Substitutions in a nanobody against a bacterial DUF2188 domain-containing protein

The target is a DUF2188 domain-containing protein from bacteria: MSKQGQHVVPSERGWSVRKAGSSRASSNHATQQEAIAAATTLARNQRTELYIHGRDGRIRERNSYGNDPHPPKG

The starting nanobody, numbered sequentially rather than by an antibody scheme, is: QLQLVESGGGLVQAGGSMRLSCAASGSSDDDSMGWHRQAPGKQRELVAAIFFDAPNYDDSVKGRFTISRDNTKNTVYLQMNSLKVEDTAVYYCARIVFTGSADYVYWGQGTQVTVSS

Structure prediction before any mutation:
């Protein structure tokens, strides 16, 4: 599916990390920076995309860990 | 293939309540949906959005407005309580569809909300 990857999305009390296709948050965080850190770890381990959304739902940043010939460890 | 049909706008007294509806065609639980508004002479501004089950709100409406989603009807709602004259605007439904390489924004036609004092 073209939406595979990890998403950092706004929520009422902070920011959530969600895997594409999941109905539940993988984790919830008070700040965007904390959510990005958690989501980056997941995206690197899974060798997939990371999408960071603004409050309007638009993708503001994309980071790819699946197309890098020398992916980061861990 | 995506269409948005808005309803529910109109005239309401300050302090009153109103509910907007936006029915979306197509199926996806992963999309972001939301409401924006445009007051006369101003730019269109985010009011509320819901991504999966995670709502968020502009500070100006927090505690007064509630966004919700009914996936069985493919519909998003905006419940507006304690309305103020400053809430007068055209309200637009938005749906953001993600393809993994791009996002696409679809807009409704807009519905007028007028709050009289």
């Amino acid at each position: 599916m073209s939406k595979q990857g990890q998403h950092v999305v706004p929520s009422e009390r902070g920011w959530s990390v969600r895997k594409a296709g999941s109905s539940r948050a993988s984790s919830n965080h008070a700040t965007q920076q904390e959510a990005i850190a958690a989501a980056t770890t997941l995206a690197r381990n899974q060798r997939t995309e990371l999408y960071i959304h603004g409050r309007d739902g638009r993708i503001r940043e994309r980071n790819s860990y699946g197309n890098d010939p020398h992916p980061p460890k861990g | 293939q995506l269409q948005l049909v808005e309803s529910g706008g109109g005239l309401v007294q300050a302090g009153g309540s109103m509910r907007l509806s936006c029915a979306a065609s197509g199926s996806s639980d992963d999309d972001s949906m939301g409401w924006h508004r445009q007051a006369p002479g101003k730019q269109r501004e985010l009011v509320a959005a819901i991504f999966f089950d995670a709502p968020n709100y502009d500070d100006s409406v927090k505690g007064r407005f509630t966004i919700s989603r009914d996936n069985t009807k493919n519909t998003v709602y905006l419940q507006m309580n304690s309305l103020k004259v400053e809430d007068t605007a055209v309200y637009y439904c938005a749906r953001i569809v993600f393809t993994g390489s791009a996002d696409y924004v679809y807009w409704g036609q807009g519905t007028q909300v007028t709050v009289s004092s």

All structures and binding outcomes here are computed predictions, and none is an experimental measurement.

The first mutant is I96->F in CDR3, where the isoleucine rests against target G57 and R58. Predicted affinity is lower than for the starting design, which remains the running best. The mutant cannot be placed reliably on the target, so its contacts are unknown. A rigid ring may fit poorly this close to the target's loop.

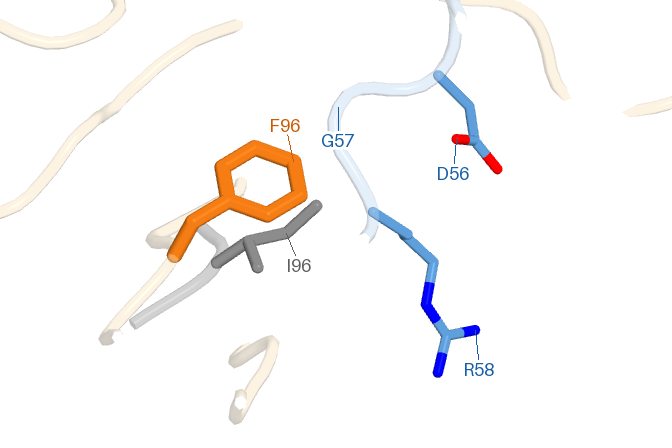
I96->F near target D56, G57 and R58, with the old side chain in gray, the new one in orange and target residues in blue. In every panel, a dashed line is a polar contact in that particular model; the text counts only contacts that most of the models share.

G100->A adds a methyl group to a CDR3 residue whose backbone hydrogen bonds to target Y51. The substitution is predicted to be neutral and is not kept. The alanine only grazes target R62, while binder D53 gains a salt bridge to target R18, so small losses and gains may cancel.

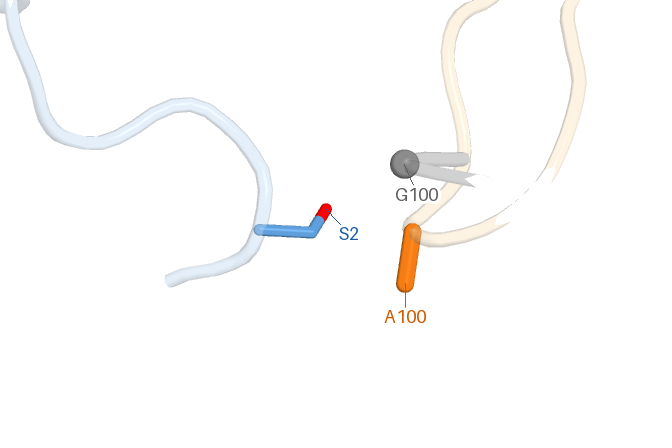
G100->A with target S2, the earlier binder superimposed on the mutant's pose.

In CDR2, P55->Y replaces a proline that touches target E12. Predicted affinity drops, and the proline stays. No dependable model of the complex emerges, but tyrosine may be too bulky for this spot.

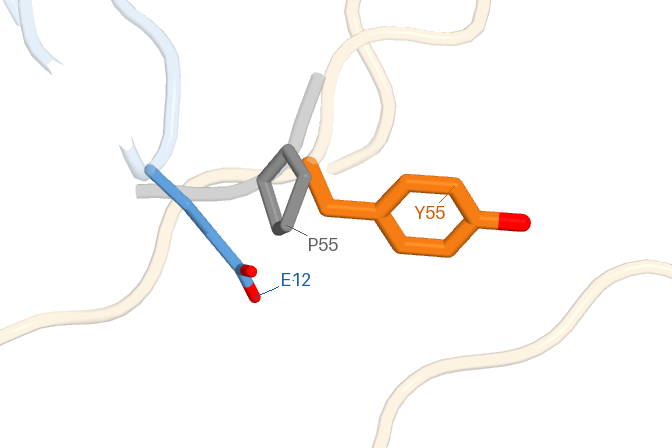
P55->Y beside target E12.

F98->H changes a CDR3 phenylalanine lying against target K3, H53, G57 and I59. Predicted affinity is much higher, and this mutant becomes the running best. The histidine touches target M1, H53 and I59. The backbones of binder T99 and A102 now hydrogen bond to target R62, and binder D53 pairs with target R18. In exchange, binder D30 leaves target K3, binder F52 leaves target R18, and binder D103 loses its salt bridge to target R58. The smaller, polar ring probably lets CDR3 settle where its backbone can reach the target's R62.

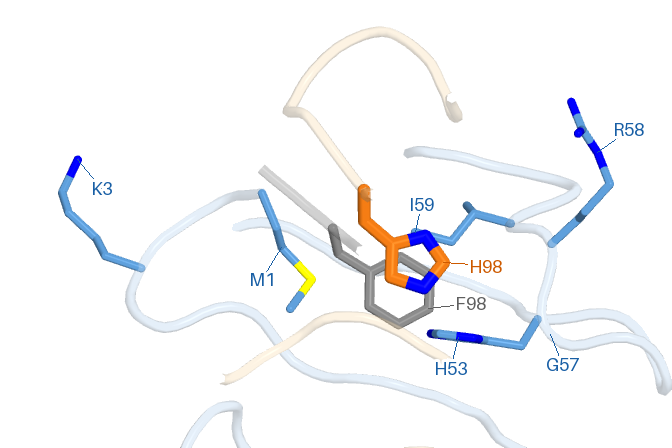
F98->H among target M1, K3, H53, G57, R58 and I59.

On that background, F51->Y adds a hydroxyl to a CDR2 ring that contacts the target's strand residues H7, V9, R18 and H53. This is predicted to be beneficial and is carried forward. The tyrosine still covers target V9, R18 and H53, while binder D103 gains contact with target I59 and binder H98 loses target M1. A hydroxyl may suit this partly polar patch, though no new hydrogen bond appears to explain the gain.

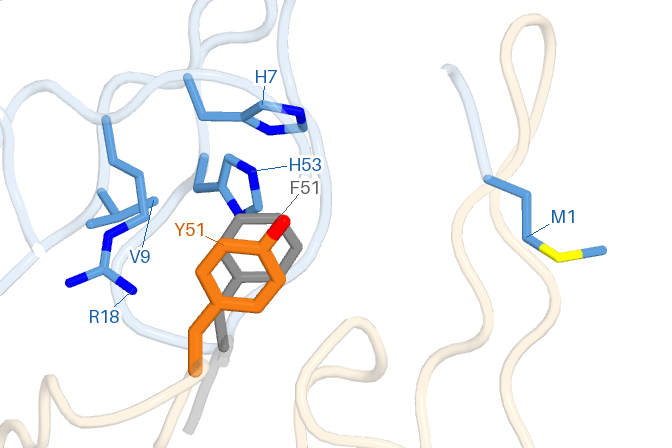
Binder F51->Y with target M1, H7, V9, R18 and H53.

Next is A54->F, at a CDR2 alanine that sits against target S11. Predicted affinity is far lower than for the running best, and the binding mode becomes uncertain. The likely reading is that a site suited to a methyl group has no room for a phenyl ring.

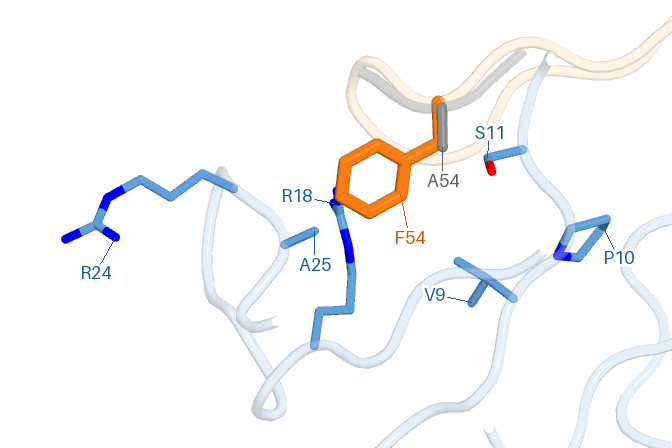
A54->F superimposed on the earlier design's pose, near target V9, P10, S11, R18 and R24.

N56->Y alters a CDR2 asparagine that touches target P10 and S11 and hydrogen bonds to the backbone of target R55. It is predicted to be strongly deleterious. There is no trustworthy pose to inspect, but tyrosine presumably cannot reproduce the short amide's link between two segments of the target.

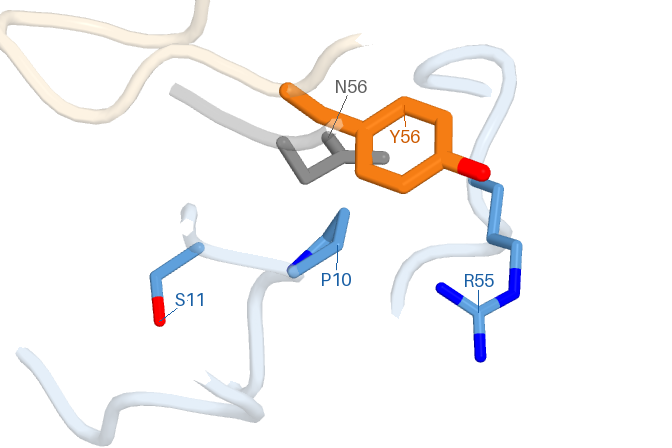
N56->Y with target P10, S11 and R55.

I96->Y puts a phenol ring in place of the CDR3 isoleucine, which still lies against target G57 and R58. Predicted affinity is much lower, and the mutant's placement is again unreliable. Both aromatic replacements lose to isoleucine, which suggests that this part of the loop prefers a compact aliphatic partner.

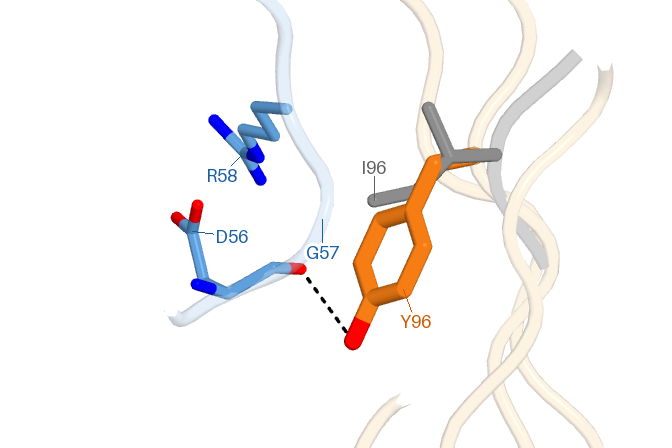
I96->Y beside target D56, G57 and R58.

In CDR1, S32->K replaces a serine that touches target G57 and hydrogen bonds to its backbone. Predicted affinity falls sharply, and the complex is too uncertain to interpret. Lysine is probably too long to make the same close bond, and its positive charge may be unwelcome near an arginine-rich loop.

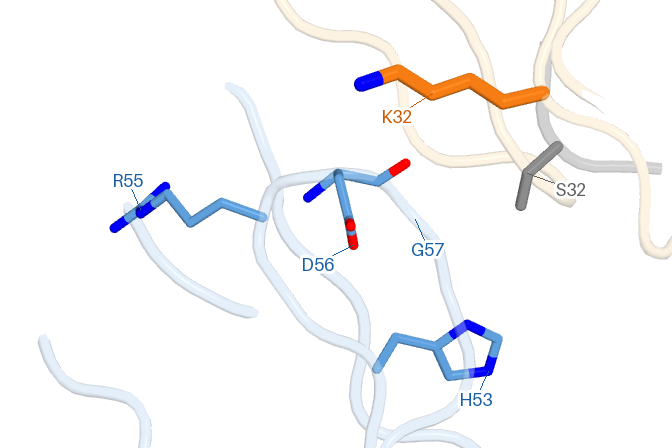
S32->K near target H53, R55, D56 and G57.

S32->H swaps the same serine, with its bond to target G57, for an imidazole. This too is predicted to be strongly deleterious. The histidine reaches target V9, H53 and G57, but the backbone hydrogen bond is gone. Binder A49, F52 and N56 also lose their respective contacts with target D56, G21 and S11. Together, the two mutants suggest that serine's small size and hydrogen bond are worth more than extra reach.

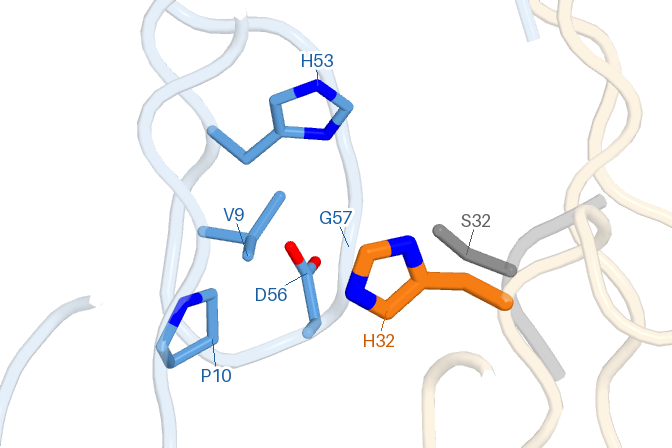
S32->H among target V9, P10, H53, D56 and G57.

N56->E introduces a negative charge where asparagine contacts target P10 and S11 and bonds to the target R55 backbone. Predicted affinity is far lower. The glutamate touches target P10 and R55 and even forms a salt bridge with that arginine, but the backbone bond and the target S11 contact disappear. Unlike asparagine, a charged glutamate side chain cannot donate a hydrogen bond. As with tyrosine, losing the well-placed amide is the likely cost, and a new charge pair does not appear to repay it.

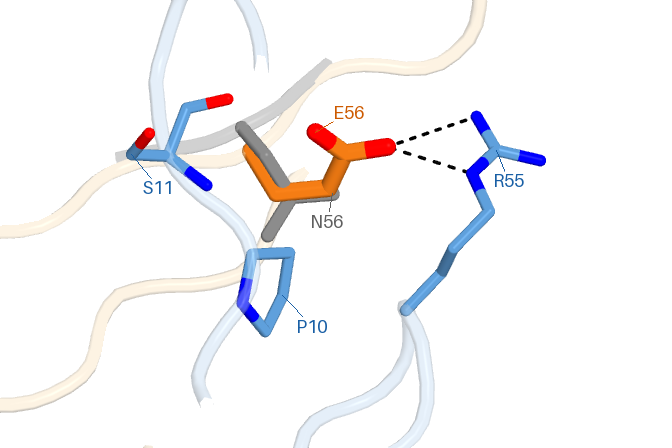
N56->E with target P10, S11 and R55.

A49->F enlarges a CDR2 residue that touches target D56. The substitution is predicted to be deleterious, so alanine stays. The ring contacts both target D56 and G57, and the contacts alone do not explain the loss. It may crowd the loop or shield the aspartate from water.

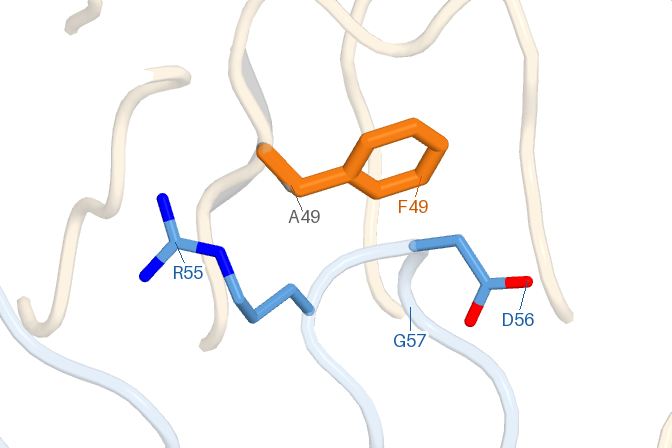
A49->F beside target R55, D56 and G57.

D53->K reverses the charge of the CDR2 residue that forms a salt bridge with target R18. Predicted affinity is about the same, and the running best keeps aspartate. The lysine lies against target S23 instead, and the backbone of binder Y57 gains a hydrogen bond to target R55. Either the salt bridge contributes little, as is common on protein surfaces, or the new contacts make up for it.

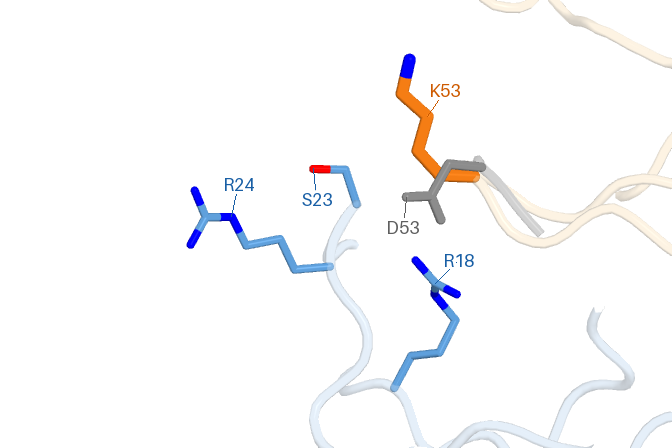
D53->K with target R18, S23 and R24.

Next door, F52->H replaces a phenylalanine resting on target R18 and G21. The mutant has much lower predicted affinity and no well-defined position on the target. The larger, more hydrophobic ring may be needed to cover the arginine and the adjacent loop. The same exchange helps at binder position 98, so its value depends on the surroundings.

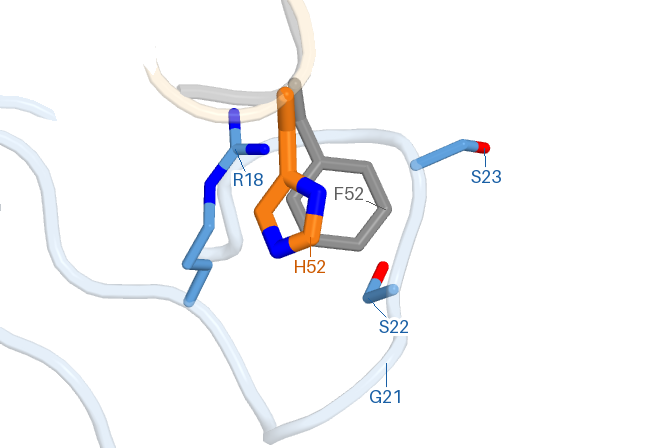
F52->H superimposed on the earlier design's pose, with target R18, G21, S22 and S23.

H98->L puts an aliphatic side chain where the CDR3 histidine touches target H53 and I59. It is predicted to be strongly deleterious. Leucine keeps target I59 but trades target H53 for target Y51. The backbone bond from binder T99 to target R62 is lost, as are the contacts of binder A49 with target D56 and binder N56 with target S11. Binder Y57 gains a backbone bond to target R55, and binder D103 regains its salt bridge to target R58. Since histidine outperforms both leucine and phenylalanine, a small polar ring seems to position CDR3 better than hydrophobic bulk does.

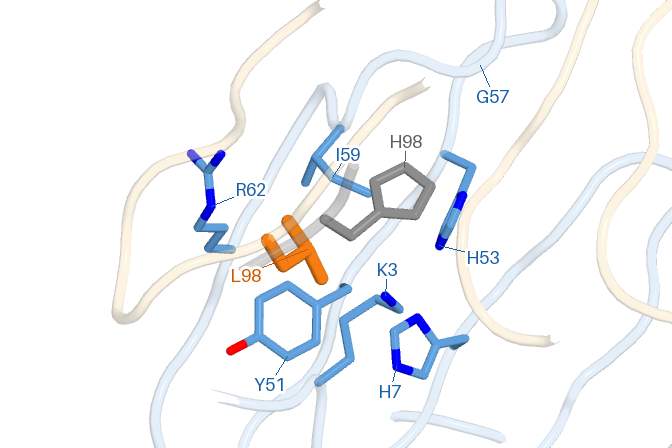
H98->L among target K3, H7, Y51, H53, G57, I59 and R62.

Y57->A removes a CDR2 ring that leans on target E12. Predicted affinity is essentially unchanged, and the substitution is not carried forward. Alanine makes no consistent contact with the target, so the tyrosine's contact probably adds little.

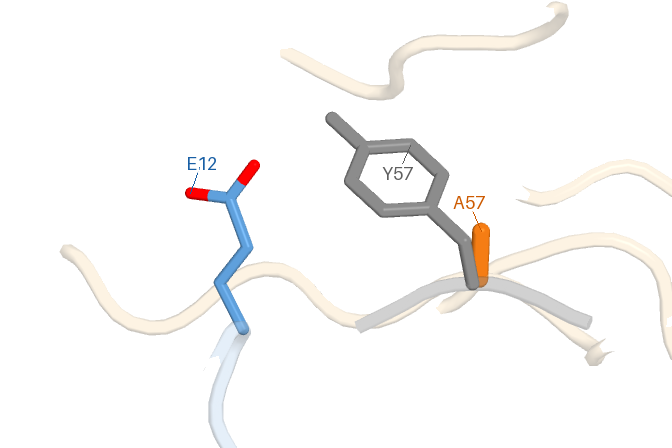
Y57->A beside target E12.

P55->A replaces the CDR2 proline, which in the running best shares a backbone-to-backbone hydrogen bond with target E12. Predicted affinity is higher, making this the new running best. Alanine keeps that bond, and the only contact change is that binder D103 no longer rests against target I59, which does not explain the gain. Removing proline's constraint may let the backbone pair more comfortably, without the bulk that tyrosine brings.

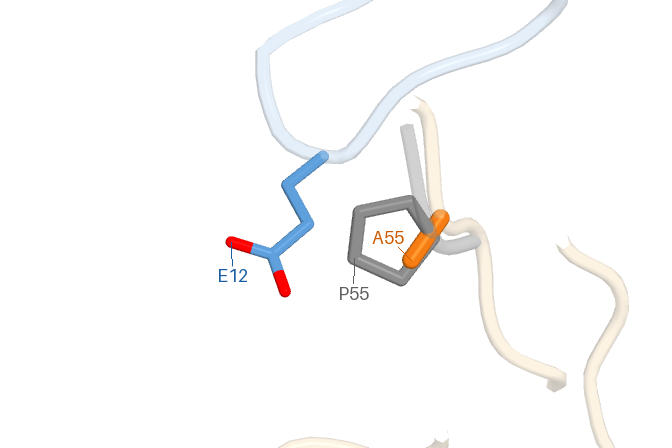
P55->A beside target E12.

A55->T then gives that alanine, still bonded through its backbone to target E12, a branched side chain with a hydroxyl. This is predicted to be neutral, so alanine stays. Threonine keeps the backbone bond and adds another hydrogen bond to target E12, while binder A49 loses contact with target D56. The added bond may do little more than replace bonds to water.

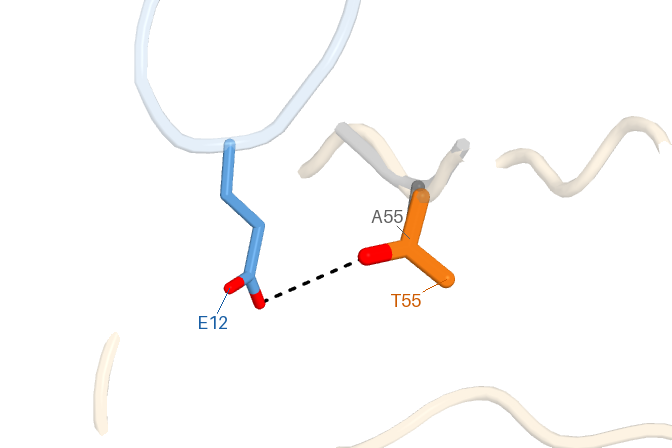
A55->T beside target E12.

The best design overall combines F51->Y, P55->A and F98->H, with a confidently modelled interface and much higher predicted affinity than the start: QLQLVESGGGLVQAGGSMRLSCAASGSSDDDSMGWHRQAPGKQRELVAAIYFDAANYDDSVKGRFTISRDNTKNTVYLQMNSLKVEDTAVYYCARIVHTGSADYVYWGQGTQVTVSS

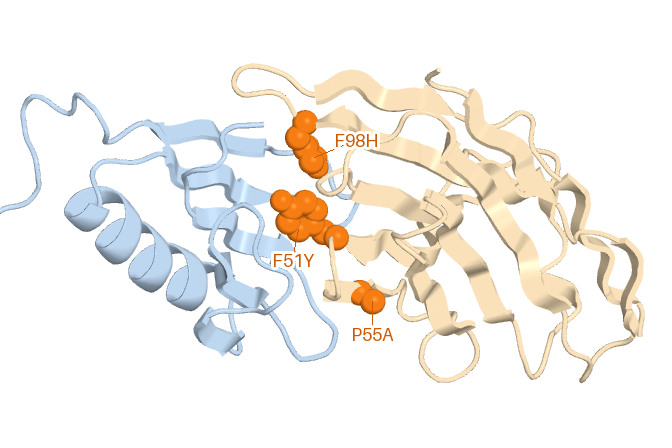
The final complex, with the target in pale blue, the binder in pale orange and side chains that differ from the start as orange spheres.

The predictions favor a binder that fits closely around the target's loop from R55 to I59, using compact side chains. Binder S32 and N56 hydrogen bond to the backbone of target G57 and R55, respectively, and both positions appear to need a short polar group. Binder A49 is better left small and I96 aliphatic. Binder L46 and V105 also touch this loop, though neither is varied.

Over the target's strands, the preference is for particular rings. Binder position 51 favors tyrosine against target H7, V9, R18 and H53, and position 52 favors phenylalanine against target R18 and G21 to S23. Binder position 98 favors histidine beside target H53 and I59. In the final model, the backbones of binder T99, G100 and A102 and the side chain of binder D103 all engage target R62. At binder position 55, alanine or threonine suits the backbone pairing with target E12, while positions 53 and 57 each tolerate the one replacement tried.

The predictions argue against aromatic bulk at binder positions 49, 54, 55 and 96, longer side chains at 32 and 56, histidine at 52, and purely hydrophobic residues at 98. They also disfavor giving up a hydrogen bond to the target's backbone in return for a salt bridge or wider contact.